# Nanobody variants against an archaeal CRM domain protein

The target, a CRM domain-containing protein from Candidatus Pacearchaeota: MSDKGLVVFQLGKNGLNEKFLEMLAFSFNTREMVKISVLKSCCRNKEELEKMKEKIKNYLQQKLKKEIVIRVVGFTIAIRKHRRSIKS

The starting nanobody: QVQLQESGGGLVQAGGSLRLSCAASGRTDSIEFMAWFRQTPGKEREFVAAISWDGDNTLYADSVKGRLTISRGNAKNTVSLQMNVLKPDDTAVYYCAALTVEGGIASFYWGQGTQVTVSS

Modelled complex:
């Protein structure tokens, strides 16, 4: 029972940087889904938000070696990793 | 609601070792992960290592694997970073960070940092 449920990360004026991405990736060790609340101080339009979505997806897929389902609703990014990755 | 205090930094020759500690106080029951980051002048903070509060999960940056070890400290509410085979490139201010979750909301807290200087 390692799934700790849904949590919301807040993304503010410091933006989408490596420290945020590393901590975001690490959170998937204990949960399958997180949301990011993108604050006004971080992002002003949907075009920037779509760029963030793609950057997050690419980063997490490379780091976690799993398929990532990611959706944007308003200024919230919902992220879920694929439940299973078995190699042996 | 969480305060972090780093210690253990200093000057060391290349090839040497240091052990950093970070003590958490305040609402420590909300901590899910603690981490070390480092920063050199002119660069953004880079991730070094993270450990879940229960100690079961760790993560390391590729640049430090095999040389640095994160662990829960012996003292209550502490984490440690054992740094071995230090290189001049490891020179940086090292920051402790905590990820907390309260009411389903994640927050980050940072210490003030401790200087590590590795001379050649």
């Amino acid at each position: 029972m390692s799934d700790k449920g849904l949590v919301v990360f807040q993304l503010g004026k410091n933006g989408l940087n490596e420290k945020f991405l590393e901590m975001l990736a690490f959170s998937f060790n204990t949960r399958e889904m997180v949301k990011i609340s993108v604050l006004k101080s971080c992002c002003r339009n949907k075009e920037e938000l779509e760029k963030m979505k793609e950057k997050i997806k690419n980063y997490l897929q490379q780091k976690l070696k799993k398929e990532i389902v990611i959706r944007v609703v308003g200024f919230t990014i919902a992220i879920r990793k694929h439940r299973r990755s078995i190699k042996s | 609601q969480v305060q972090l205090q780093e210690s253990g930094g200093g000057l060391v020759q290349a090839g040497g070792s240091l052990r950093l500690s970070c003590a958490a106080s305040g609402r420590t029951d909300s901590i899910e992960f603690m981490a070390w980051f480092r920063q050199t002048p002119g660069k953004e903070r880079e991730f070094v290592a993270a450990i879940s509060w229960d100690g079961d999960n760790t993560l390391y940056a590729d640049s430090v694997k095999g040389r640095l070890t994160i662990s829960r400290g012996n003292a209550k509410n502490t984490v440690s970073l054992q740094m071995n085979v230090l290189k001049p490139d490891d020179t940086a201010v090292y920051y402790c960070a905590a990820l907390t979750v309260e009411g389903g909301i994640a927050s980050f807290y940072w210490g003030q940092g401790t200087q590590v200087t590795v001379s050649s």

All structures and effects reported here were computed with a predictive model rather than measured. Residues are numbered sequentially along each chain, not by an antibody scheme.

The site comprised a target strand (V8 to Q10), the loop residue V7 before it, and a neighbouring helix bearing K19, F20, M23 and F26. In the starting model, the nanobody's CDR3 ran along the strand, with G104 and A106 forming backbone hydrogen bonds to target V8. Nanobody L99, A106 and F108 gathered around target F9, while F33, A50 and L59 met target F26. Nanobody E32 formed a salt bridge with target R31.

Each variant was built on the current lead, the best design up to that point, and compared with it.

## 1. L99D

L99D, in CDR3, gave a predicted loss, and the starting design remained the lead. The leucine had rested against target F9, whereas the aspartate variant could not be placed reliably on the target. A short, charged side chain is probably a poor partner for that aromatic ring, since it offers little nonpolar surface and is costly to bury.

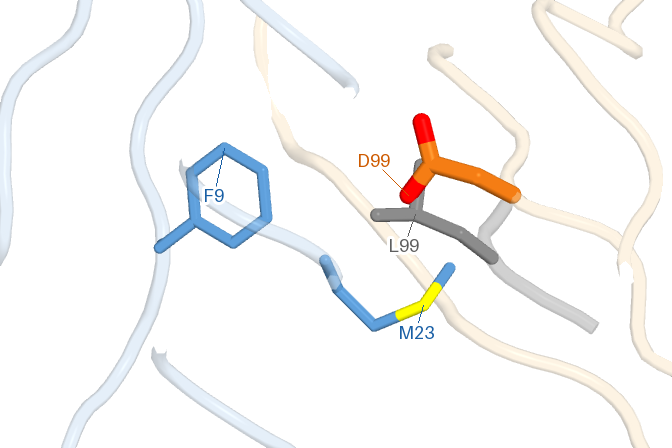
L99D near target F9 and M23, with the old side chain in gray, the new one in orange and target residues in blue. In every panel, a dashed line is a polar contact in that particular model; only those that persist from model to model count as bonds in the text.

## 2. I105V and A106E

With I105V and A106E together in CDR3, predicted binding was weaker. I105 had touched target Q10, and A106 had lain against target F9 while bonding to the V8 backbone. The variant had no dependable pose. Glutamate may have been too large or polar for that spot, but its effect could not be separated from the shortening at 105.

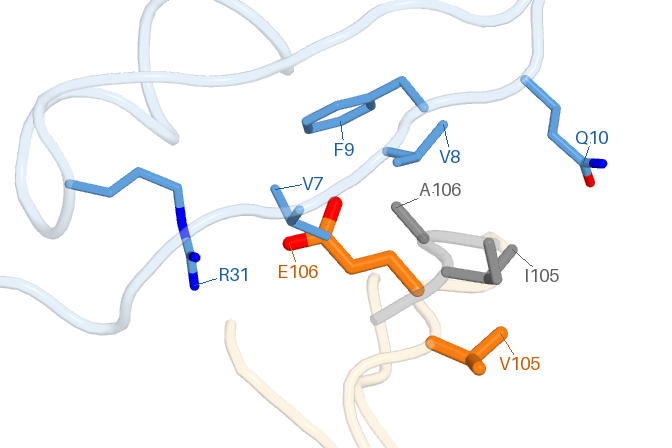
I105V and A106E laid onto the earlier design's pose, with target V7, V8, F9, Q10 and R31.

## 3. A35G

The CDR1 mutation A35G left predicted binding about the same and was not kept. The alanine had made no consistent target contact, so removing its methyl group may have cost little. The variant's pose was uncertain, which limits any structural reading.

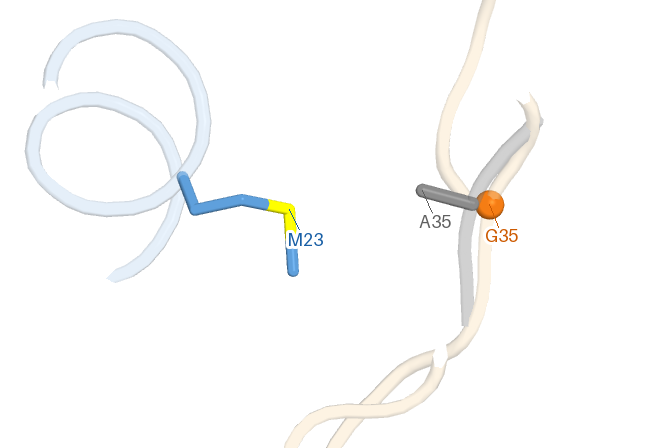
A35G laid onto the earlier design's pose, near target M23.

## 4. G104A

The predicted effect of G104A in CDR3 was neutral, and the lead was unchanged. Alanine kept the hydrogen bond to target V8, which uses only main-chain atoms and evidently did not require glycine. Elsewhere, nanobody F37 reached target E22, while nanobody E44 came near the like-charged target E18.

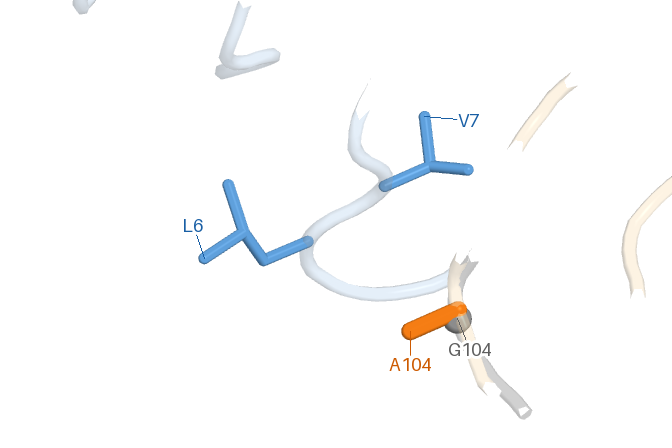
G104A beside target L6 and V7.

## 5. A106K

A106K was predicted to bind more weakly. Alanine's contacts with target V8 and F9 gave way to an unresolved pose. This time the mutation stood alone, so the loss belonged to position 106. Glutamate there had also accompanied a loss, suggesting that the position lacks room for a long side chain or tolerates neither charge.

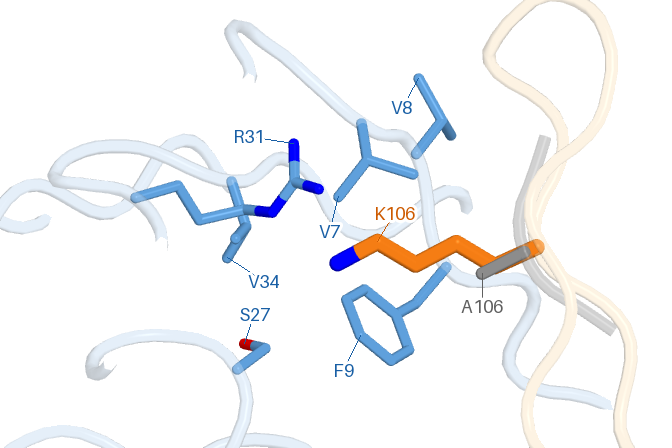
A106K laid onto the earlier design's pose, with target V7, V8, F9, S27, R31 and V34.

## 6. A50Y

A50Y, in CDR2, produced a predicted gain and became the current lead. Like alanine, tyrosine contacted target F26, but it also reached target N29 with a hydrogen bond. Nanobody F37 picked up a contact with target E22. The larger ring probably covered more of the helix surface while placing its polar tip by a polar neighbour.

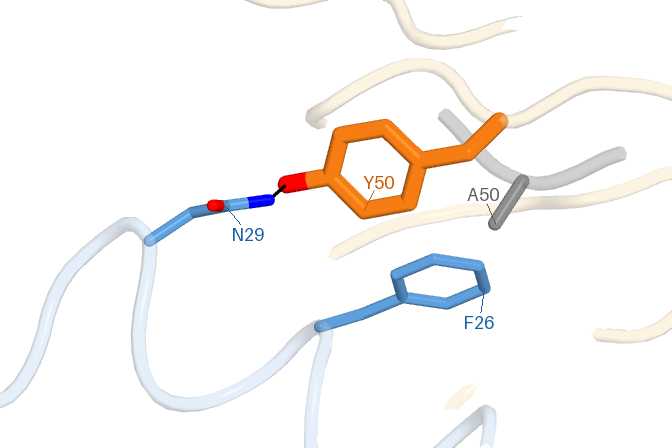
A50Y with target F26 and N29.

## 7. G104W and A106M

Combining G104W and A106M caused a large predicted loss. Both original residues had bonded to the backbone of target V8, and the variant could not be positioned with confidence. Added bulk may have kept CDR3 from lying close to the strand. That would fit the earlier results at 106, although neither mutation was tested alone.

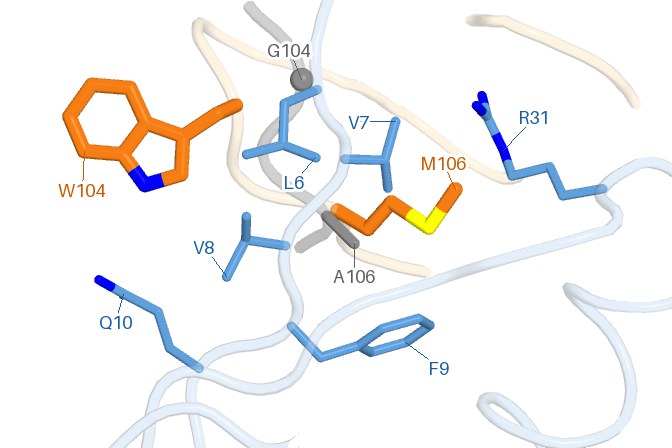
G104W and A106M with target L6 through Q10 and R31.

## 8. V101L

Predicted binding was much weaker with V101L in CDR3. Valine had sat against target V7, and no trustworthy pose emerged with leucine. Both are hydrophobic, so shape is the likelier explanation: leucine is longer and branches farther from the backbone, which could disturb a close fit or the conformation of the loop.

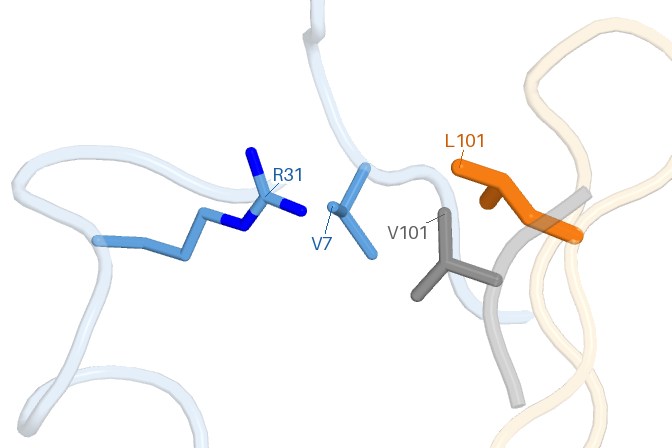
V101L near target V7 and R31.

## 9. L99Y

For L99Y, the predicted effect was negative. In the current lead, leucine touched both target F9 and M23. Tyrosine kept F9 but exchanged M23 for target S27. Nanobody A35 gained a contact with F26, while F33 lost M23, L59 lost F26, and Y50 lost its hydrogen bond to N29.

The rigid ring seemed to disturb the fit along the helix. Together with the aspartate result, this suggested that position 99 suits a medium-sized aliphatic side chain.

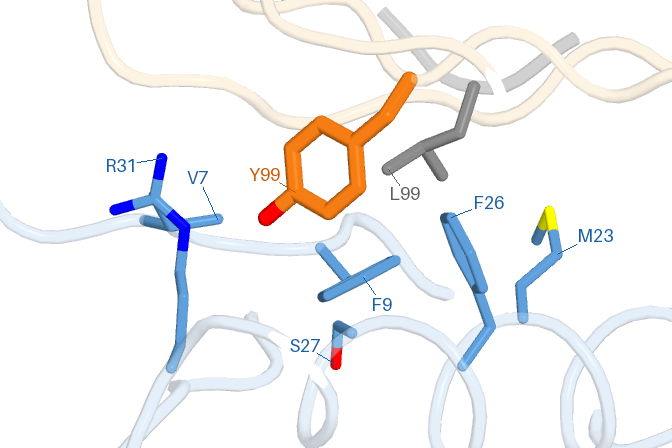
L99Y among target V7, F9, M23, F26, S27 and R31.

## 10. G104R and F108N

The CDR3 pair G104R and F108N was predicted to bind more tightly, and both mutations entered the lead. Arginine preserved the backbone bond to target V8 without adding a salt bridge. F108 had touched target F20 and M23, whereas asparagine kept only M23.

Nanobody A97 and W110 now reached M23, and A106 reached target V7, while L99 lost M23 and Y50 lost its hydrogen bond to N29. A smaller residue at 108 may have let its neighbours settle around the methionine, but the gain could not be assigned to either mutation.

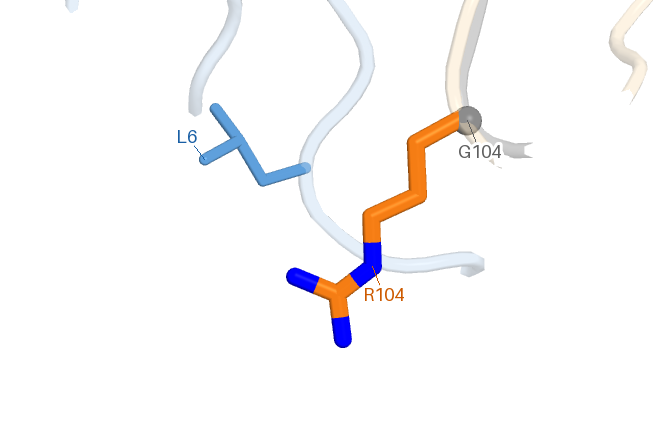
G104R, one of the two mutations, beside target L6.

## 11. N57I

N57I in CDR2 made no appreciable difference to predicted binding and was not carried forward. Asparagine had only grazed target M1, whereas isoleucine lay against target N29. Nanobody L99 regained M23 and I105 gained V8, but A106 lost V7. A hydrophobic side chain beside a polar residue at the rim apparently offered little.

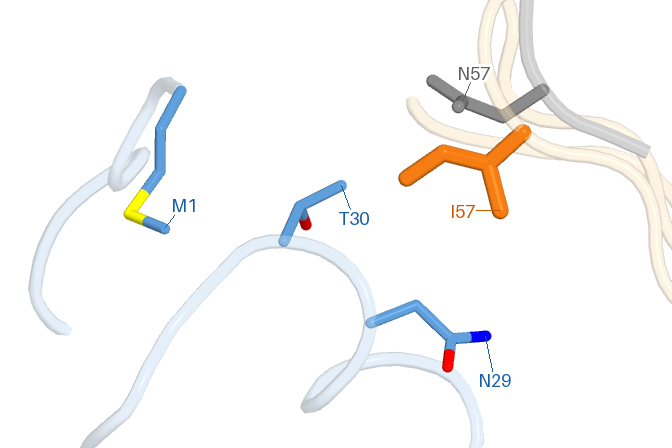
N57I with target M1, N29 and T30.

## 12. Y50L

Y50L brought a large predicted loss. The lead's tyrosine spanned target F26 and N29, but leucine reached only F26. New peripheral contacts, from nanobody E32 to target K4 and T30 and from N57 to target M1, did not compensate. Hydrophobicity alone appeared insufficient here without the reach and flat face of a ring.

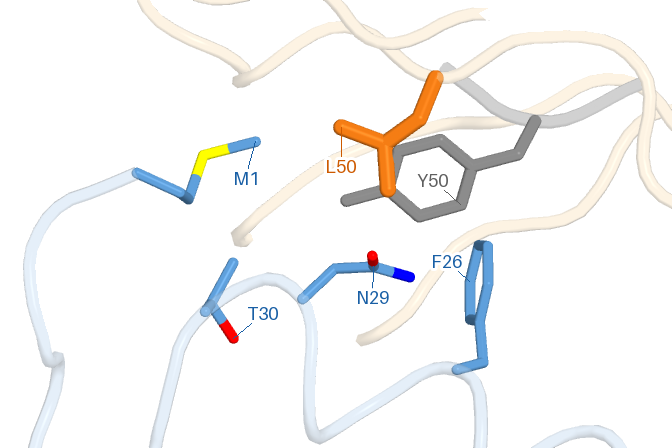
Y50L with target M1, F26, N29 and T30.

## 13. Y50F

Predicted binding was also weaker with Y50F, though less severely than with leucine. Phenylalanine kept the contact with target N29 but lost F26, and nanobody F37 lost M23. Nanobody E32 again reached K4 and T30, and F33 gained S27.

Only the hydroxyl had been removed, yet the current lead already lacked the hydrogen bond to N29. The hydroxyl may instead have helped to position the ring or suited its partly polar surroundings.

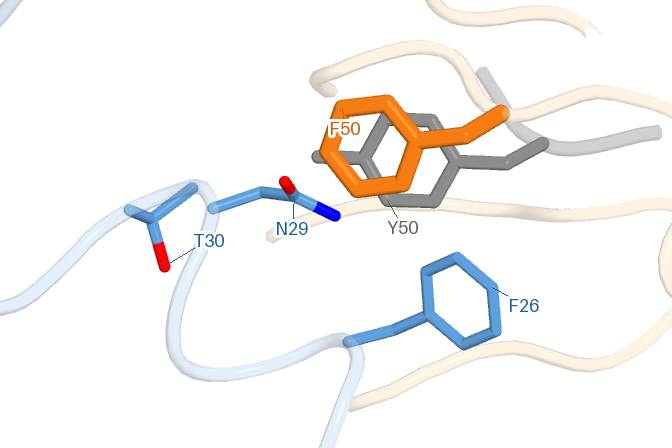
Y50F with target F26, N29 and T30.

## 14. A35V

With A35V, predicted binding was stronger, and this variant became the current lead. Where alanine had no consistent partner, valine reached target F26. Nanobody F33 also gained S27, and L99 regained M23. Valine probably filled a gap beside the target's ring. That fits the neutral glycine result, since alanine had been too short to contribute much.

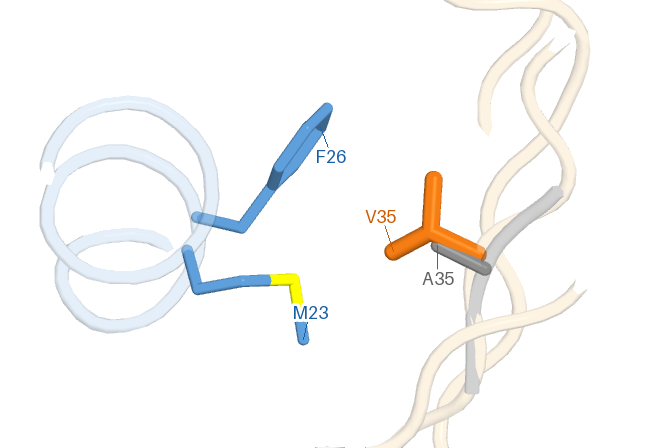
A35V near target M23 and F26.

## 15. G103R

G103R in CDR3 had essentially no predicted effect and was left out of the lead. Neither glycine nor arginine made a lasting target contact. The side chain probably faced solvent, where a long, charged group is easily accommodated.

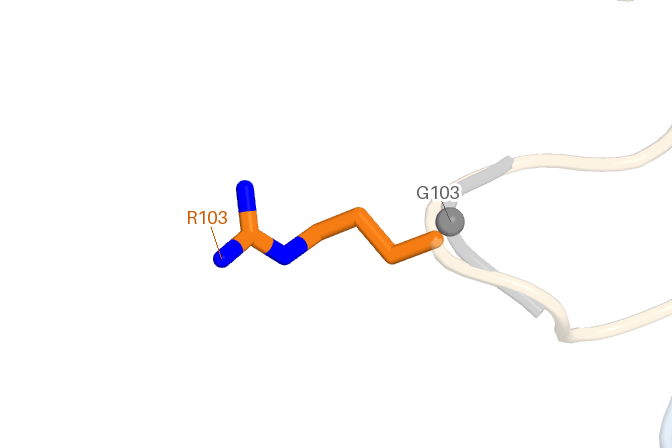
G103R, with no target residue close enough to be drawn.

## 16. V35I

Predicted binding was about level after V35I, so valine was retained. Isoleucine held the same contact with target F26, while nanobody F37 lost M23. Valine seemed already to fill the useful space, with the extra carbon tolerated but adding nothing.

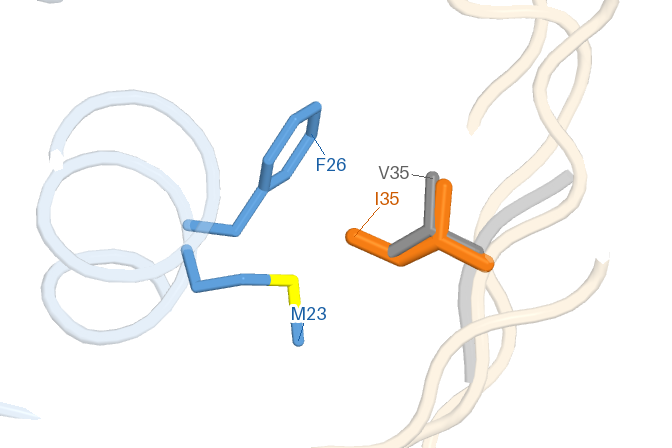
V35I near target M23 and F26.

## 17. A98Q

A98Q, at the base of CDR3, was predicted to bind far more weakly. Alanine had only brushed target M23, and glutamine made no stable target contact. The pose shifted, with nanobody F37 losing M23 and A106 losing V7. So slight an original contact hardly explains the loss; the larger side chain may have disrupted the nanobody's own packing beneath the loop.

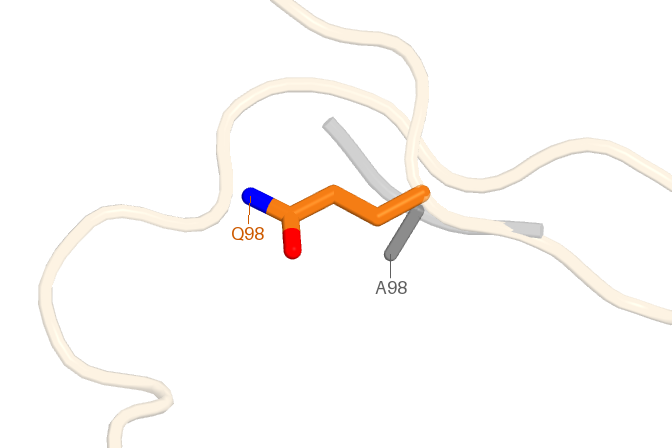
A98Q with the old binder laid onto the new pose and no target residue close enough to be drawn.

## The best design

The best design came from variant 14 and carried A35V, A50Y, G104R and F108N. It showed a large predicted gain over the start, with a confidently modelled interface.

Its sequence: QVQLQESGGGLVQAGGSLRLSCAASGRTDSIEFMVWFRQTPGKEREFVAYISWDGDNTLYADSVKGRLTISRGNAKNTVSLQMNVLKPDDTAVYYCAALTVEGRIASNYWGQGTQVTVSS

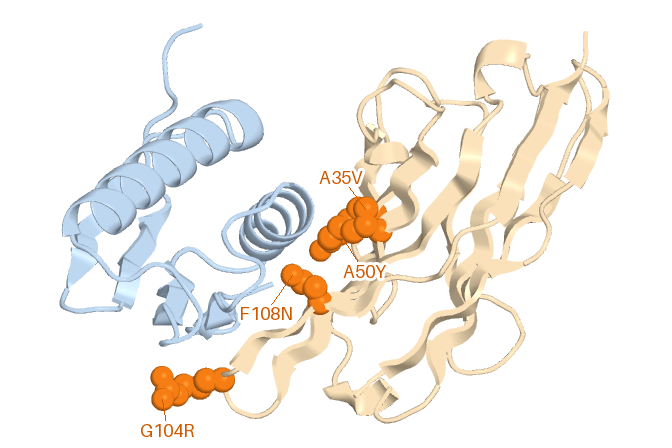
The whole final complex, with the target in pale blue, the nanobody in pale orange and the side chains that differ from the start as orange spheres.

## What this target wants from a binder

The predictions favor a CDR3 that pairs with the backbone of target V8 through positions 104 and 106, with close hydrophobic contacts around V7 and F9. Alanine was preferred at 106, valine at 101 and leucine at 99. Position 104 was more permissive, accepting alanine alone and arginine alongside F108N.

On the helix, they favor enclosing target F26 and M23. Nanobody F33, V35, F37, F47 and Y50 surrounded F26, with valine or isoleucine suiting position 35 and tyrosine the best residue tried at 50. M23 was covered by F33, F37, A97, L99, N108 and W110. Salt bridges from nanobody E32 to target R31 and from R45 to target E22 flanked this core, though neither was tested by mutation.

The predictions argue against long or charged side chains at 106, aspartate or tyrosine at 99, enlarging 98 or 101, and giving up the tyrosine at 50. The mutations tried at peripheral positions 57 and 103 made little predicted difference.